The target here is a nuclear transport factor 2 family protein from Brevundimonas, possibly one domain of it, and the binder is a nanobody.

Target sequence: MIAAALISALTVCEPGAVARTAAEAVDAFMAAYNARDLAAAEAVISPGARIGLGAGLQMTGADLIGNYRTHIFLTEPAYVMRPLQQLAVGDTVAQTEAFTGGPQGTFTGLTVYRVKDGCIVEMSVNT
Starting nanobody: QVQLVESGGGLVQAGGSLRLSCAASGSTSSIYLMGWYRQAPGKERELVAAIIIGGRIKYADSVKGRFTISRDNAKNTVYLQMNSLKPEDTAVYYCNFGKLLNPKLPRFGIDYWGKGTPVTVSS

The two are predicted to dock like this:
């Protein structure tokens, strides 16, 4: 109960808990997703992260984590994400990613991540 | 937006049966998952059963063979038939619909939840 109240007042991704570069944060996210490690995913994605999905559509990091908890991590164990090419400059990481095992088969996307203090705070997702 | 209303919960003796219903209204396009979760006091919410796009069905191991999930597309309703109930099945049961915000990006869904319907199984 006390921890839940503190979490609602602070980000789950704690700045300084793990010293890492922007590229390392994105790599940790890829690893957490593919391992279905919800705690590790929460530790790298800010709940307030702004996730742009094109055409003005967006969601939050909290929404993404919620969907992992309720769907992807429980019901789609074969739906994996493989990083292809990555370019990192400062706090920005651009990465192409292949998705396999999901409902639409294999496809490739481009995501631009922004990382602050070891936490992903933005994603811009393109396909 | 999607609104979800559960019904069918209540008190039942061990070995008995209940049928839960969840009616969806609002903008129901791009639904990729319809499911049931439960939460017992002091425990985390857990998956019970889900119907996934493409028709694949998943059950928690603890309910396989006893619970059946089904849907009625004409009524935008998902059902959970619960047979051979055990005291361990006592929980608040929540309906969940997953919806894609952008159909081109299938990994980015948002969840809608019902308010829950209590189920108590007495010994």
């Amino acid at each position: 109960m006390i921890a839940a109240a503190l979490i609602s007042a602070l980000t789950v991704c704690e700045p300084g808990a793990v010293a890492r570069t922007a590229a390392e944060a994105v790599d940790a996210f890829m690893a957490a997703y593919n391992a279905r490690d919800l705690a590790a995913a929460e530790a790298v994605i800010s709940p307030g992260a702004r996730i742009g999905l094109g055409a003005g559509l967006q969601m939050t990091g909290a929404d993404l984590i919620g969907n992992y908890r309720t769907h992807i991590f429980l019901t789609e164990p074969a739906y994996v994400m493989r990083p292809l090419q990555q370019l990192a400059v400062g706090d920005t990481v651009a990465q192409t990613e292949a998705f396999t095992g999901g409902p639409q088969g294999t496809f490739t996307g481009l995501t631009v991540y922004r990382v602050k203090d070891g936490c992903i705070v933005e994603m811009s997702v393109n396909t | 937006q999607v609104q979800l209303v559960e019904s069918g919960g209540g008190l039942v003796q061990a070995g008995g049966s209940l049928r839960l219903s969840c009616a969806a209204s609002g903008s129901t396009s791009s639904i990729y998952l319809m499911g049931w979760y439960r939460q017992a006091p002091g425990k985390e919410r857990e998956l019970v059963a889900a119907i996934i796009i493409g028709g694949r069905i998943k059950y928690a191991d603890s309910v396989k063979g006893r619970f059946t999930i089904s849907r009625d597309n004409a009524k935008n309703t998902v059902y959970l038939q619960m047979n051979s109930l055990k005291p361990e099945d006592t929980a608040v049961y929540y309906c969940n619909f997953g919806k894609l915000l952008n159909p081109k990006l299938p990994r980015f869904g948002i969840d809608y939840w019902g308010k829950g319907t209590p189920v108590t199984v007495s010994s």

Residues are numbered sequentially along each chain as shown, so nanobody numbers won't match the usual antibody schemes. The structures are model predictions, and every effect below is a computed interface score with no experiment behind it.

The site combines a greasy strand surface (target Ile51, Leu53, Met59, Val125), a helix offering Leu64, Asn67, Thr70 and His71, and an acidic spot at Glu76. In the starting model, CDR3 did most of the work: the binder's Phe108 and Leu105 sat on the strands, Arg107 reached target Tyr79, Phe99 and Glu97, and Asp111 hydrogen-bonded to Asn67 and Thr70. From CDR1, Tyr32 bonded to Asn67 and His71; from CDR2, Arg56 paired with Glu76. Each round below was compared with the reference, meaning the best design so far.

The first round tested Pro103Val in CDR3. It ranked worse, so the reference stayed. Pro103 had made a backbone hydrogen bond to target Gln104; Val103 lost it and was left with only marginal contact there. Neighbouring Pro106 also came away from target Phe107. The missing hydrogen bond probably explains at least part of the drop.

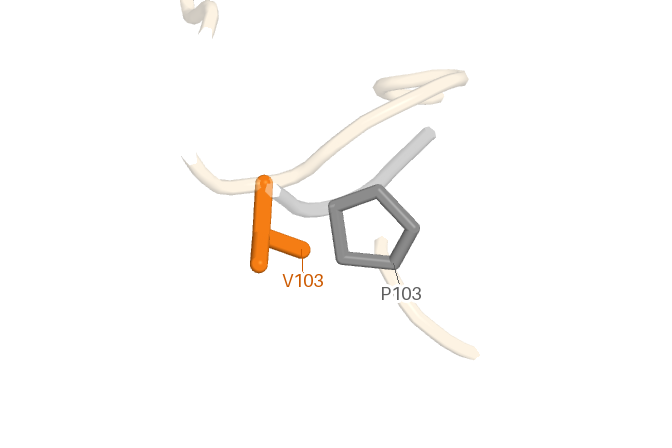
Pro103Val, with the old side chain in gray and the new one in orange; no target residue is close enough to be drawn. Throughout, dashed lines are the polar contacts of just the one model drawn; some don't hold up in repeat predictions, and the text doesn't count them.

Next came Tyr32Asp/Arg56Leu, one mutation in CDR1 and one in CDR2. The pair was less likely to bind, by the model, and was dropped. Tyr32 had held Asn67 and His71, while Arg56 had a salt bridge with Glu76 and a hydrogen bond to the backbone of Thr75. Asp32 ended up against Gln104 and Leu56 touched nothing steadily. Leucine can't pair with an acid, which may have mattered, but the whole pose moved, so neither mutation can be blamed alone.

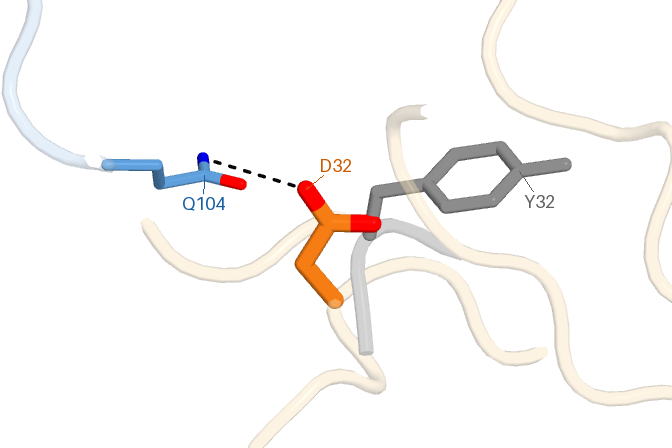
Tyr32Asp, with the old binder laid onto the new pose and target Gln104 drawn.

Leu105Phe in CDR3 followed. The modelled interface deteriorated sharply, and the reference was kept. Leu105 had rested on target Leu53, Val125 and Thr127. With phenylalanine the model couldn't settle on a reliable arrangement, so there are no new contacts to interpret. The larger ring may not have fitted this version of the loop.

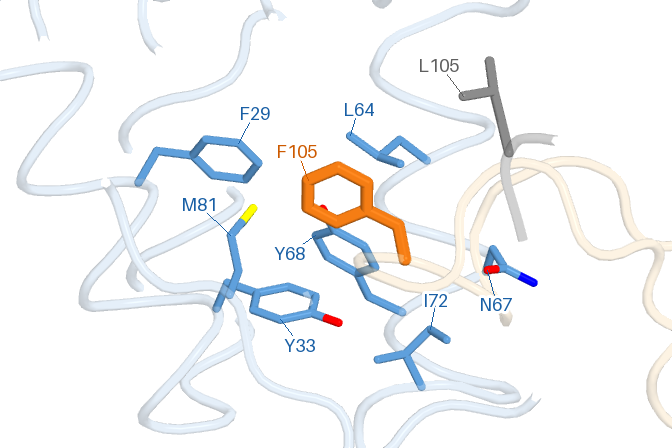
Leu105Phe, with the variant laid onto the earlier design's pose and target residues including Leu64, Tyr68 and Ile72 drawn.

In CDR2, Ile53Leu was tried next. Predicted affinity was essentially unchanged, and the mutation wasn't carried forward. Ile53 had sat at the margin of target Pro103, whereas Leu53 rested against it properly. Swapping one greasy side chain for another of equal size probably changed too little to register.

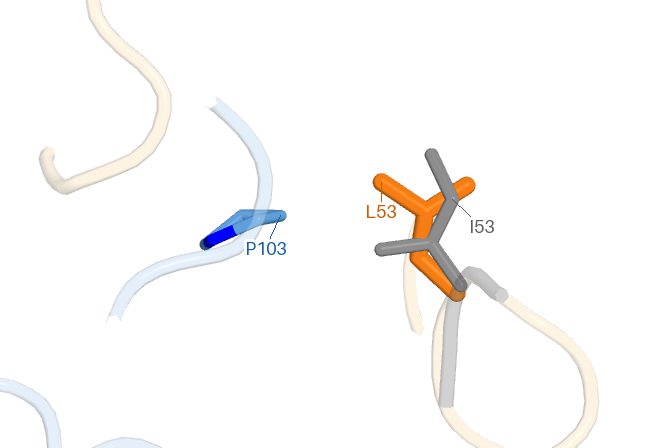
Ile53Leu, with target Pro103 drawn.

The neighbouring position got the same treatment: Ile52Leu. It ranked level with the reference, which stayed in place. Both side chains lay against target Thr75, and the one recorded loss was at a distance, where Pro106 no longer met Phe107. Again, the two residues are alike in size and greasiness, which fits the flat result.

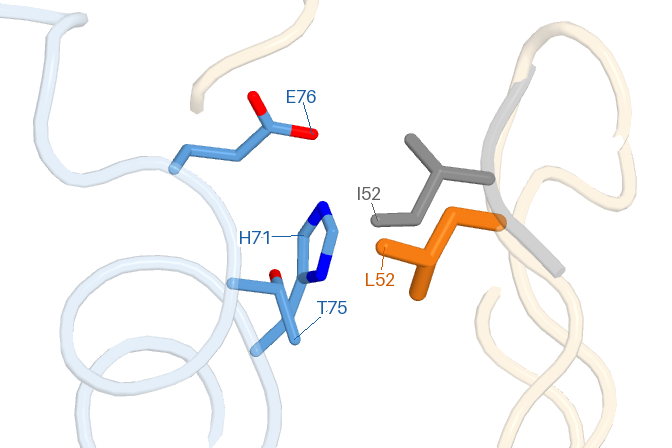
Ile52Leu, with target His71, Thr75 and Glu76 drawn.

Asp111Met moved attention to the end of CDR3. Predicted affinity increased, and this became the new reference. Asp111 had hydrogen-bonded to Thr70 and to the backbone of Asn67. Met111 gave up both bonds and lay across Asn67 and His71 instead. Gly109 gained a backbone hydrogen bond to Asn67, and framework Tyr37 reached target Leu74, although Arg107 lost its salt bridge with Glu97. A likely reading is that the longer, uncharged side chain covered more of the helix than the short acid did.

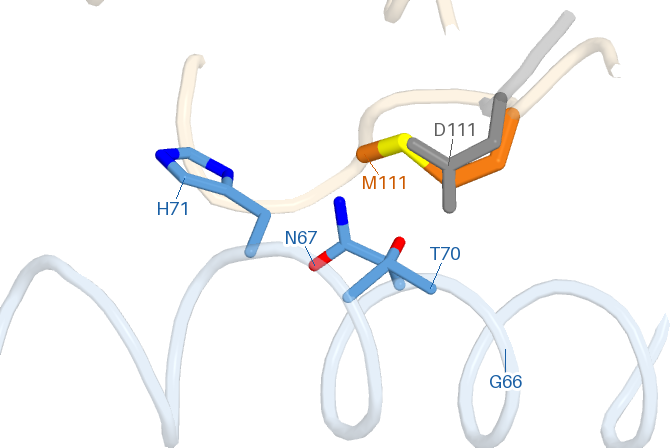
Asp111Met, with target Gly66, Asn67, Thr70 and His71 drawn.

On top of that came Gly54Asp/Gly98Phe, in CDR2 and CDR3. The pair ranked better and was carried forward. Neither glycine had touched the target steadily, and Asp54 still didn't. Phe98, however, settled on Asn67 and His71. Tyr32 left those same two residues and hydrogen-bonded to Glu76 instead, while Leu33 picked up Thr75. An aromatic ring where there had been no side chain plausibly helped, but the pair was never split, so Asp54 can't be ruled out as a contributor.

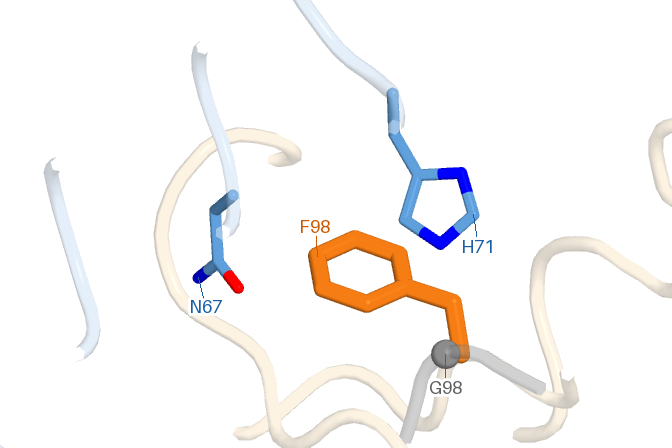
Gly98Phe, with target Asn67 and His71 drawn.

Leu105Phe then came back, now on the updated reference. This time the modelled interface neither improved nor deteriorated to speak of, and leucine stayed. Leu105 was by now touching Phe99, Phe107 and Thr127; Phe105 kept all three and added Val125. The extra contact brought no predicted gain. The same mutation had fared very differently earlier, so the room for a ring here seems to depend on the rest of the loop.

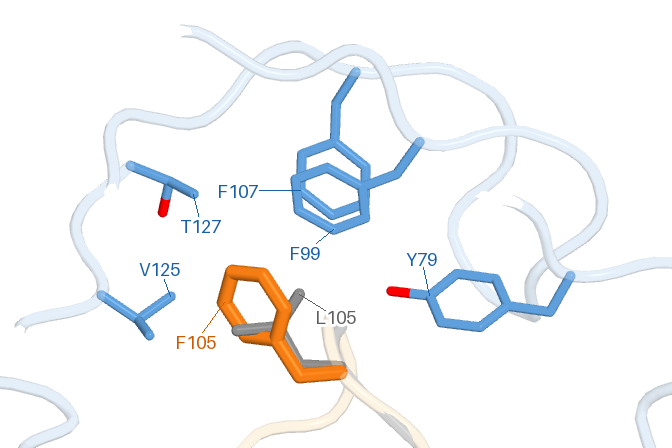
Leu105Phe in the later reference, with target Tyr79, Phe99, Phe107, Val125 and Thr127 drawn.

Leu33Ala/Arg107Gln paired a CDR1 mutation with one in CDR3. The result was more likely to bind, by the model, and became the reference. Ala33 kept only a trace of the contact Leu33 had made with His71, and lost Thr75. Gln107 held on to Leu64, Tyr68 and Ile72, the side-chain hydrogen bond to Tyr79 and the backbone one to Asn67, though it gave up Met81 and Phe99. Glutamine may suit this mostly greasy, aromatic pocket because it can still hydrogen-bond without bringing a charge. Which mutation did the work is unknown.

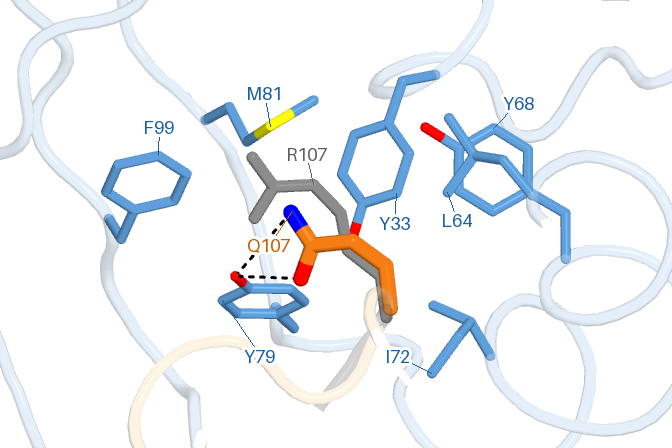
Arg107Gln, with target residues including Leu64, Tyr68, Ile72 and Tyr79 drawn.

Ile52Arg/Lys104Leu was next, in CDR2 and CDR3. It ranked worse and was set aside. Arg52 did form a salt bridge with Glu76, but Arg56 lost both its own salt bridge there and its bond to the backbone of Thr75. Leu104 touched the same Gln104 and Phe107 as the lysine had. The new arginine seems to have replaced an existing charge pair rather than added one, though the two mutations weren't separated.

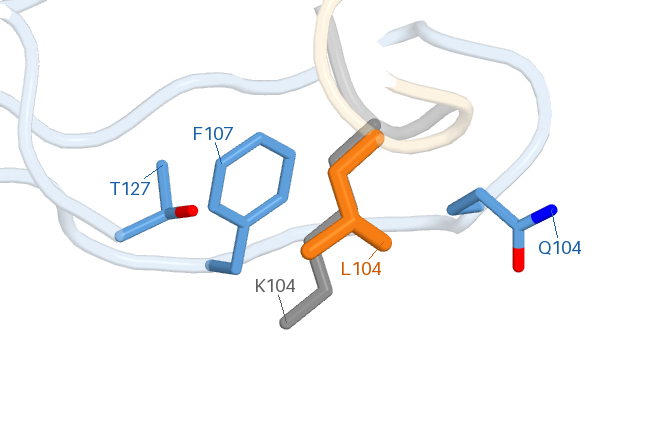
Lys104Leu, with target Gln104, Phe107 and Thr127 drawn.

Phe98Glu/Met111Tyr changed two CDR3 residues that both faced the helix. Predicted affinity fell a long way, and the reference held. Phe98 had covered Asn67 and His71; Glu98 had no steady contact at all. Tyr111 kept His71 and gained Asn67 but gave up Gly66 and Thr70, and Gln107 drew back from Leu64 and Tyr68. Losing the aromatic face at 98 probably hurt, but the share due to Tyr111 is unclear.

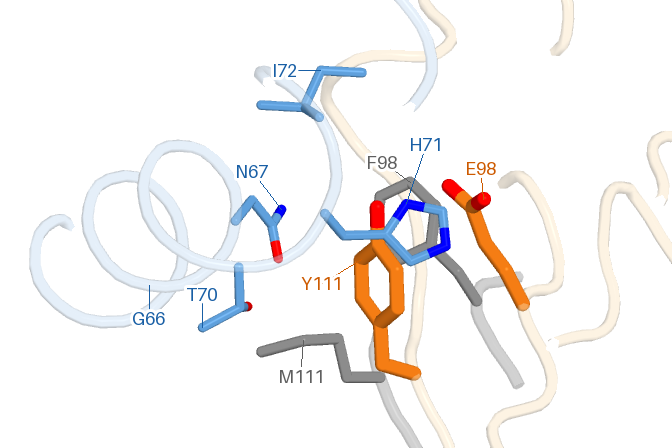
Phe98Glu/Met111Tyr, with target Gly66, Asn67, Thr70, His71 and Ile72 drawn.

Another pair, Tyr32Ser/Gly109Lys, spanned CDR1 and CDR3. The modelled interface was much the poorer for it, and the pair was rejected. Tyr32 had hydrogen-bonded to Glu76 and rested on Pro103; Ser32, far smaller, reached nothing. Lys109 preserved the backbone hydrogen bond to Asn67, and its side chain lay on Asn67 and His71. Arg56 also lost its bond to the backbone of Thr75. The small serine is an obvious suspect, but the bulk added at 109 could equally have contributed.

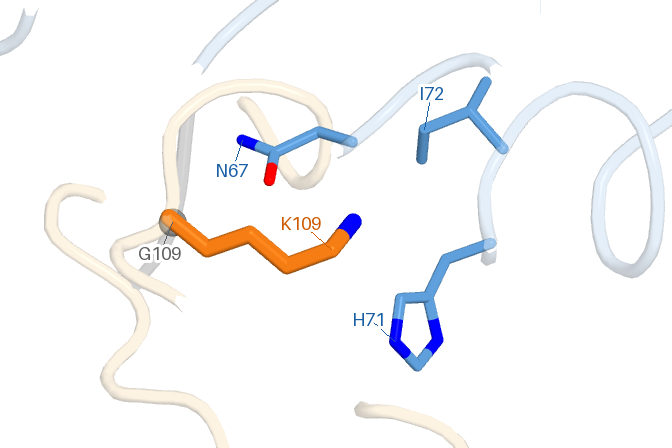
Gly109Lys, with target Asn67, His71 and Ile72 drawn.

Phe98Leu/Gln107Met offered greasy substitutes at two CDR3 positions. It ranked far worse, and neither was kept. Leu98 still met His71 but not Asn67. Met107 kept the backbone bond to Asn67 and gained Tyr33 and Met81, yet lost the hydrogen bond to Tyr79, as methionine has no polar group to make it. Leu101 even picked up Leu57 and Met59. That lost bond may be part of the answer, since the contacts gained clearly didn't compensate.

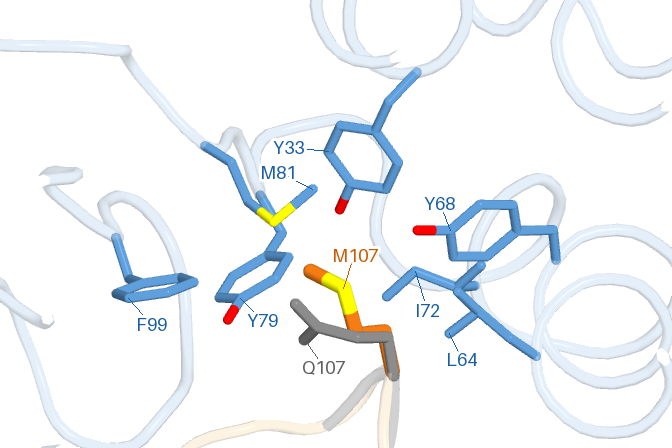
Gln107Met, with target residues including Tyr33, Leu64, Tyr68 and Tyr79 drawn.

Leu101Tyr/Gly109Ser stayed within CDR3. The pair was much less likely to bind, by the model, and the reference was unchanged. Tyr101 exchanged Leu53 for Leu57, while Ser109 kept the backbone hydrogen bond to Asn67. Gln107 lost Tyr68, but several contacts appeared elsewhere, including one between Pro103 and Gln104. The contact list doesn't account for so large a drop.

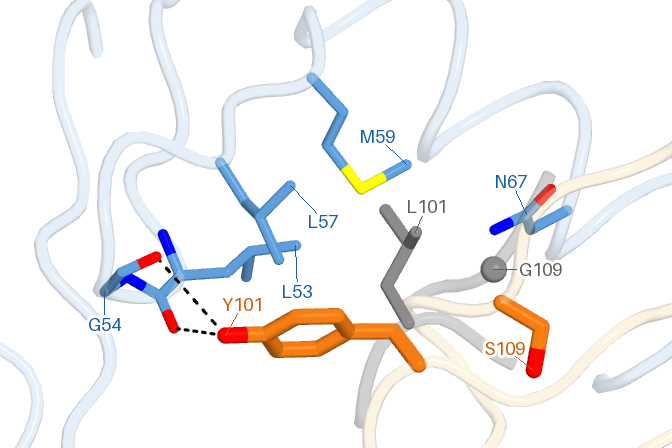
Leu101Tyr/Gly109Ser, with target Leu53, Gly54, Leu57, Met59 and Asn67 drawn.

Tyr32Glu/Phe98Asn returned to two earlier positions. Predicted affinity decreased heavily, and the pair was discarded. Glu32 found a hydrogen bond to Tyr79 but sat near Glu76, acid beside acid, where repulsion is the likely cost. Asn98 kept His71 and lost Asn67. The binder's Asn96 also lost its hydrogen bond to His71. Both mutations remain under suspicion.

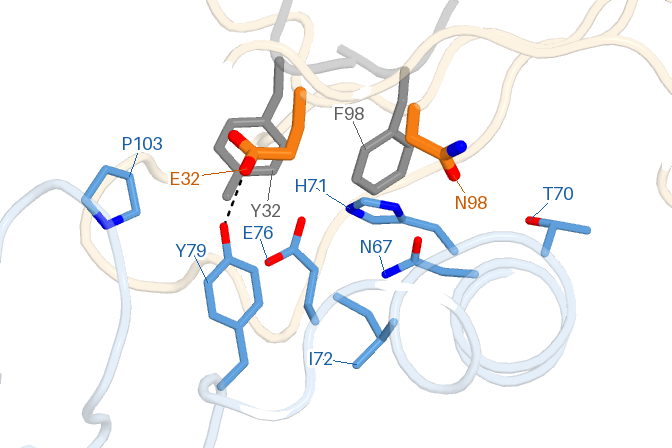
Tyr32Glu/Phe98Asn, with target residues including Asn67, His71, Glu76 and Tyr79 drawn.

Phe108Asp was a single mutation in the middle of CDR3. It ranked worse, and phenylalanine stayed. Phe108 had touched Ile51, Leu53, Met59, Leu64 and Val125; Asp108 kept only Leu53 and Met59. A charged side chain among greasy residues is a poor match, which probably explains the result.

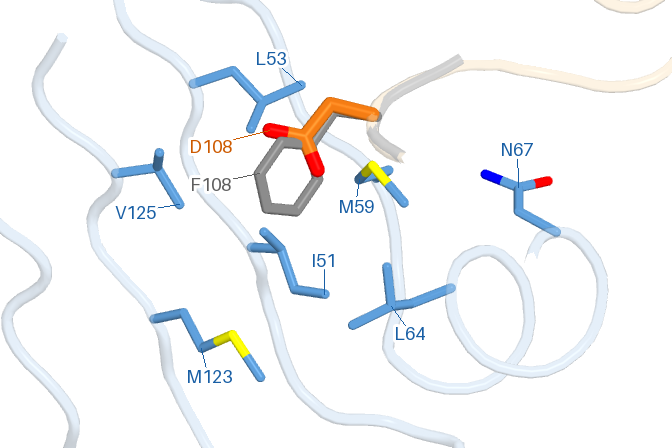
Phe108Asp, with target residues including Ile51, Leu53, Met59, Leu64 and Val125 drawn.

Last came Arg56Leu/Asn102Phe, in CDR2 and CDR3. The modelled interface deteriorated badly, leaving the reference as it was. Leu56 lost the salt bridge with Glu76 and the bond to Thr75's backbone. Phe102 gained Leu53, Val125 and Thr127, where Asn102 had made only slight contact. Asn96 lost its bond to His71 as well. The added greasy contact evidently didn't offset the losses, the missing charge pair perhaps among them.

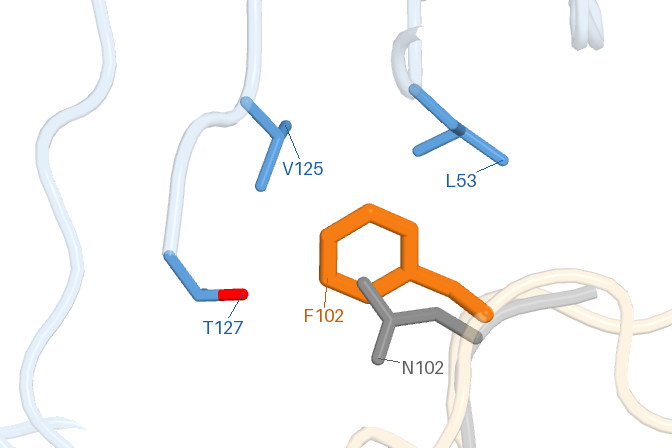
Asn102Phe, with target Leu53, Val125 and Thr127 drawn.

The best design is therefore the start plus Leu33Ala, Gly54Asp, Gly98Phe, Arg107Gln and Asp111Met. It ranked far better than the start, with a confidently predicted interface.

Final nanobody: QVQLVESGGGLVQAGGSLRLSCAASGSTSSIYAMGWYRQAPGKERELVAAIIIDGRIKYADSVKGRFTISRDNAKNTVYLQMNSLKPEDTAVYYCNFFKLLNPKLPQFGIMYWGKGTPVTVSS

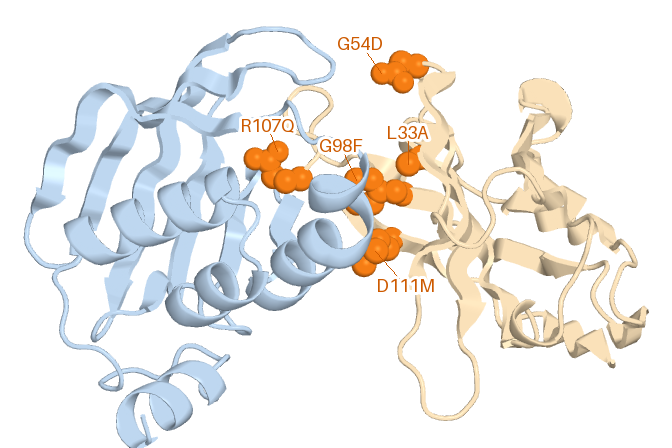
The whole final complex, target in pale blue and binder in pale orange, with the side chains that differ from the start as orange spheres.

So what does this target want? Over the strand patch, the predictions favor a large greasy residue at 108, and the single mutation to aspartate supports that directly. Leucine suits 105; phenylalanine there was harmful in one background and neutral in another. Against the helix, methionine at 111 beat aspartate on its own. Phenylalanine at 98 looks valuable, as glutamate, leucine and asparagine all ranked far worse, but always alongside another mutation. At 107, glutamine appears to suit the pocket by Tyr79 better than arginine or methionine, with the same caveat.

Near Glu76, the predictions favor keeping Tyr32 and Arg56. Aspartate, serine and glutamate at 32, and leucine at 56, appeared only in losing pairs. A second arginine at 52 is no clear help, while isoleucine and leucine are interchangeable there, as they are at 53. Keep Pro103, whose replacement by valine ranked worse by itself. Leu101 and Gly109 are best left alone too, though no round isolated either. Above all, avoid acids on the greasy patch or beside Glu76, and don't assume that more contacts mean a better predicted interface.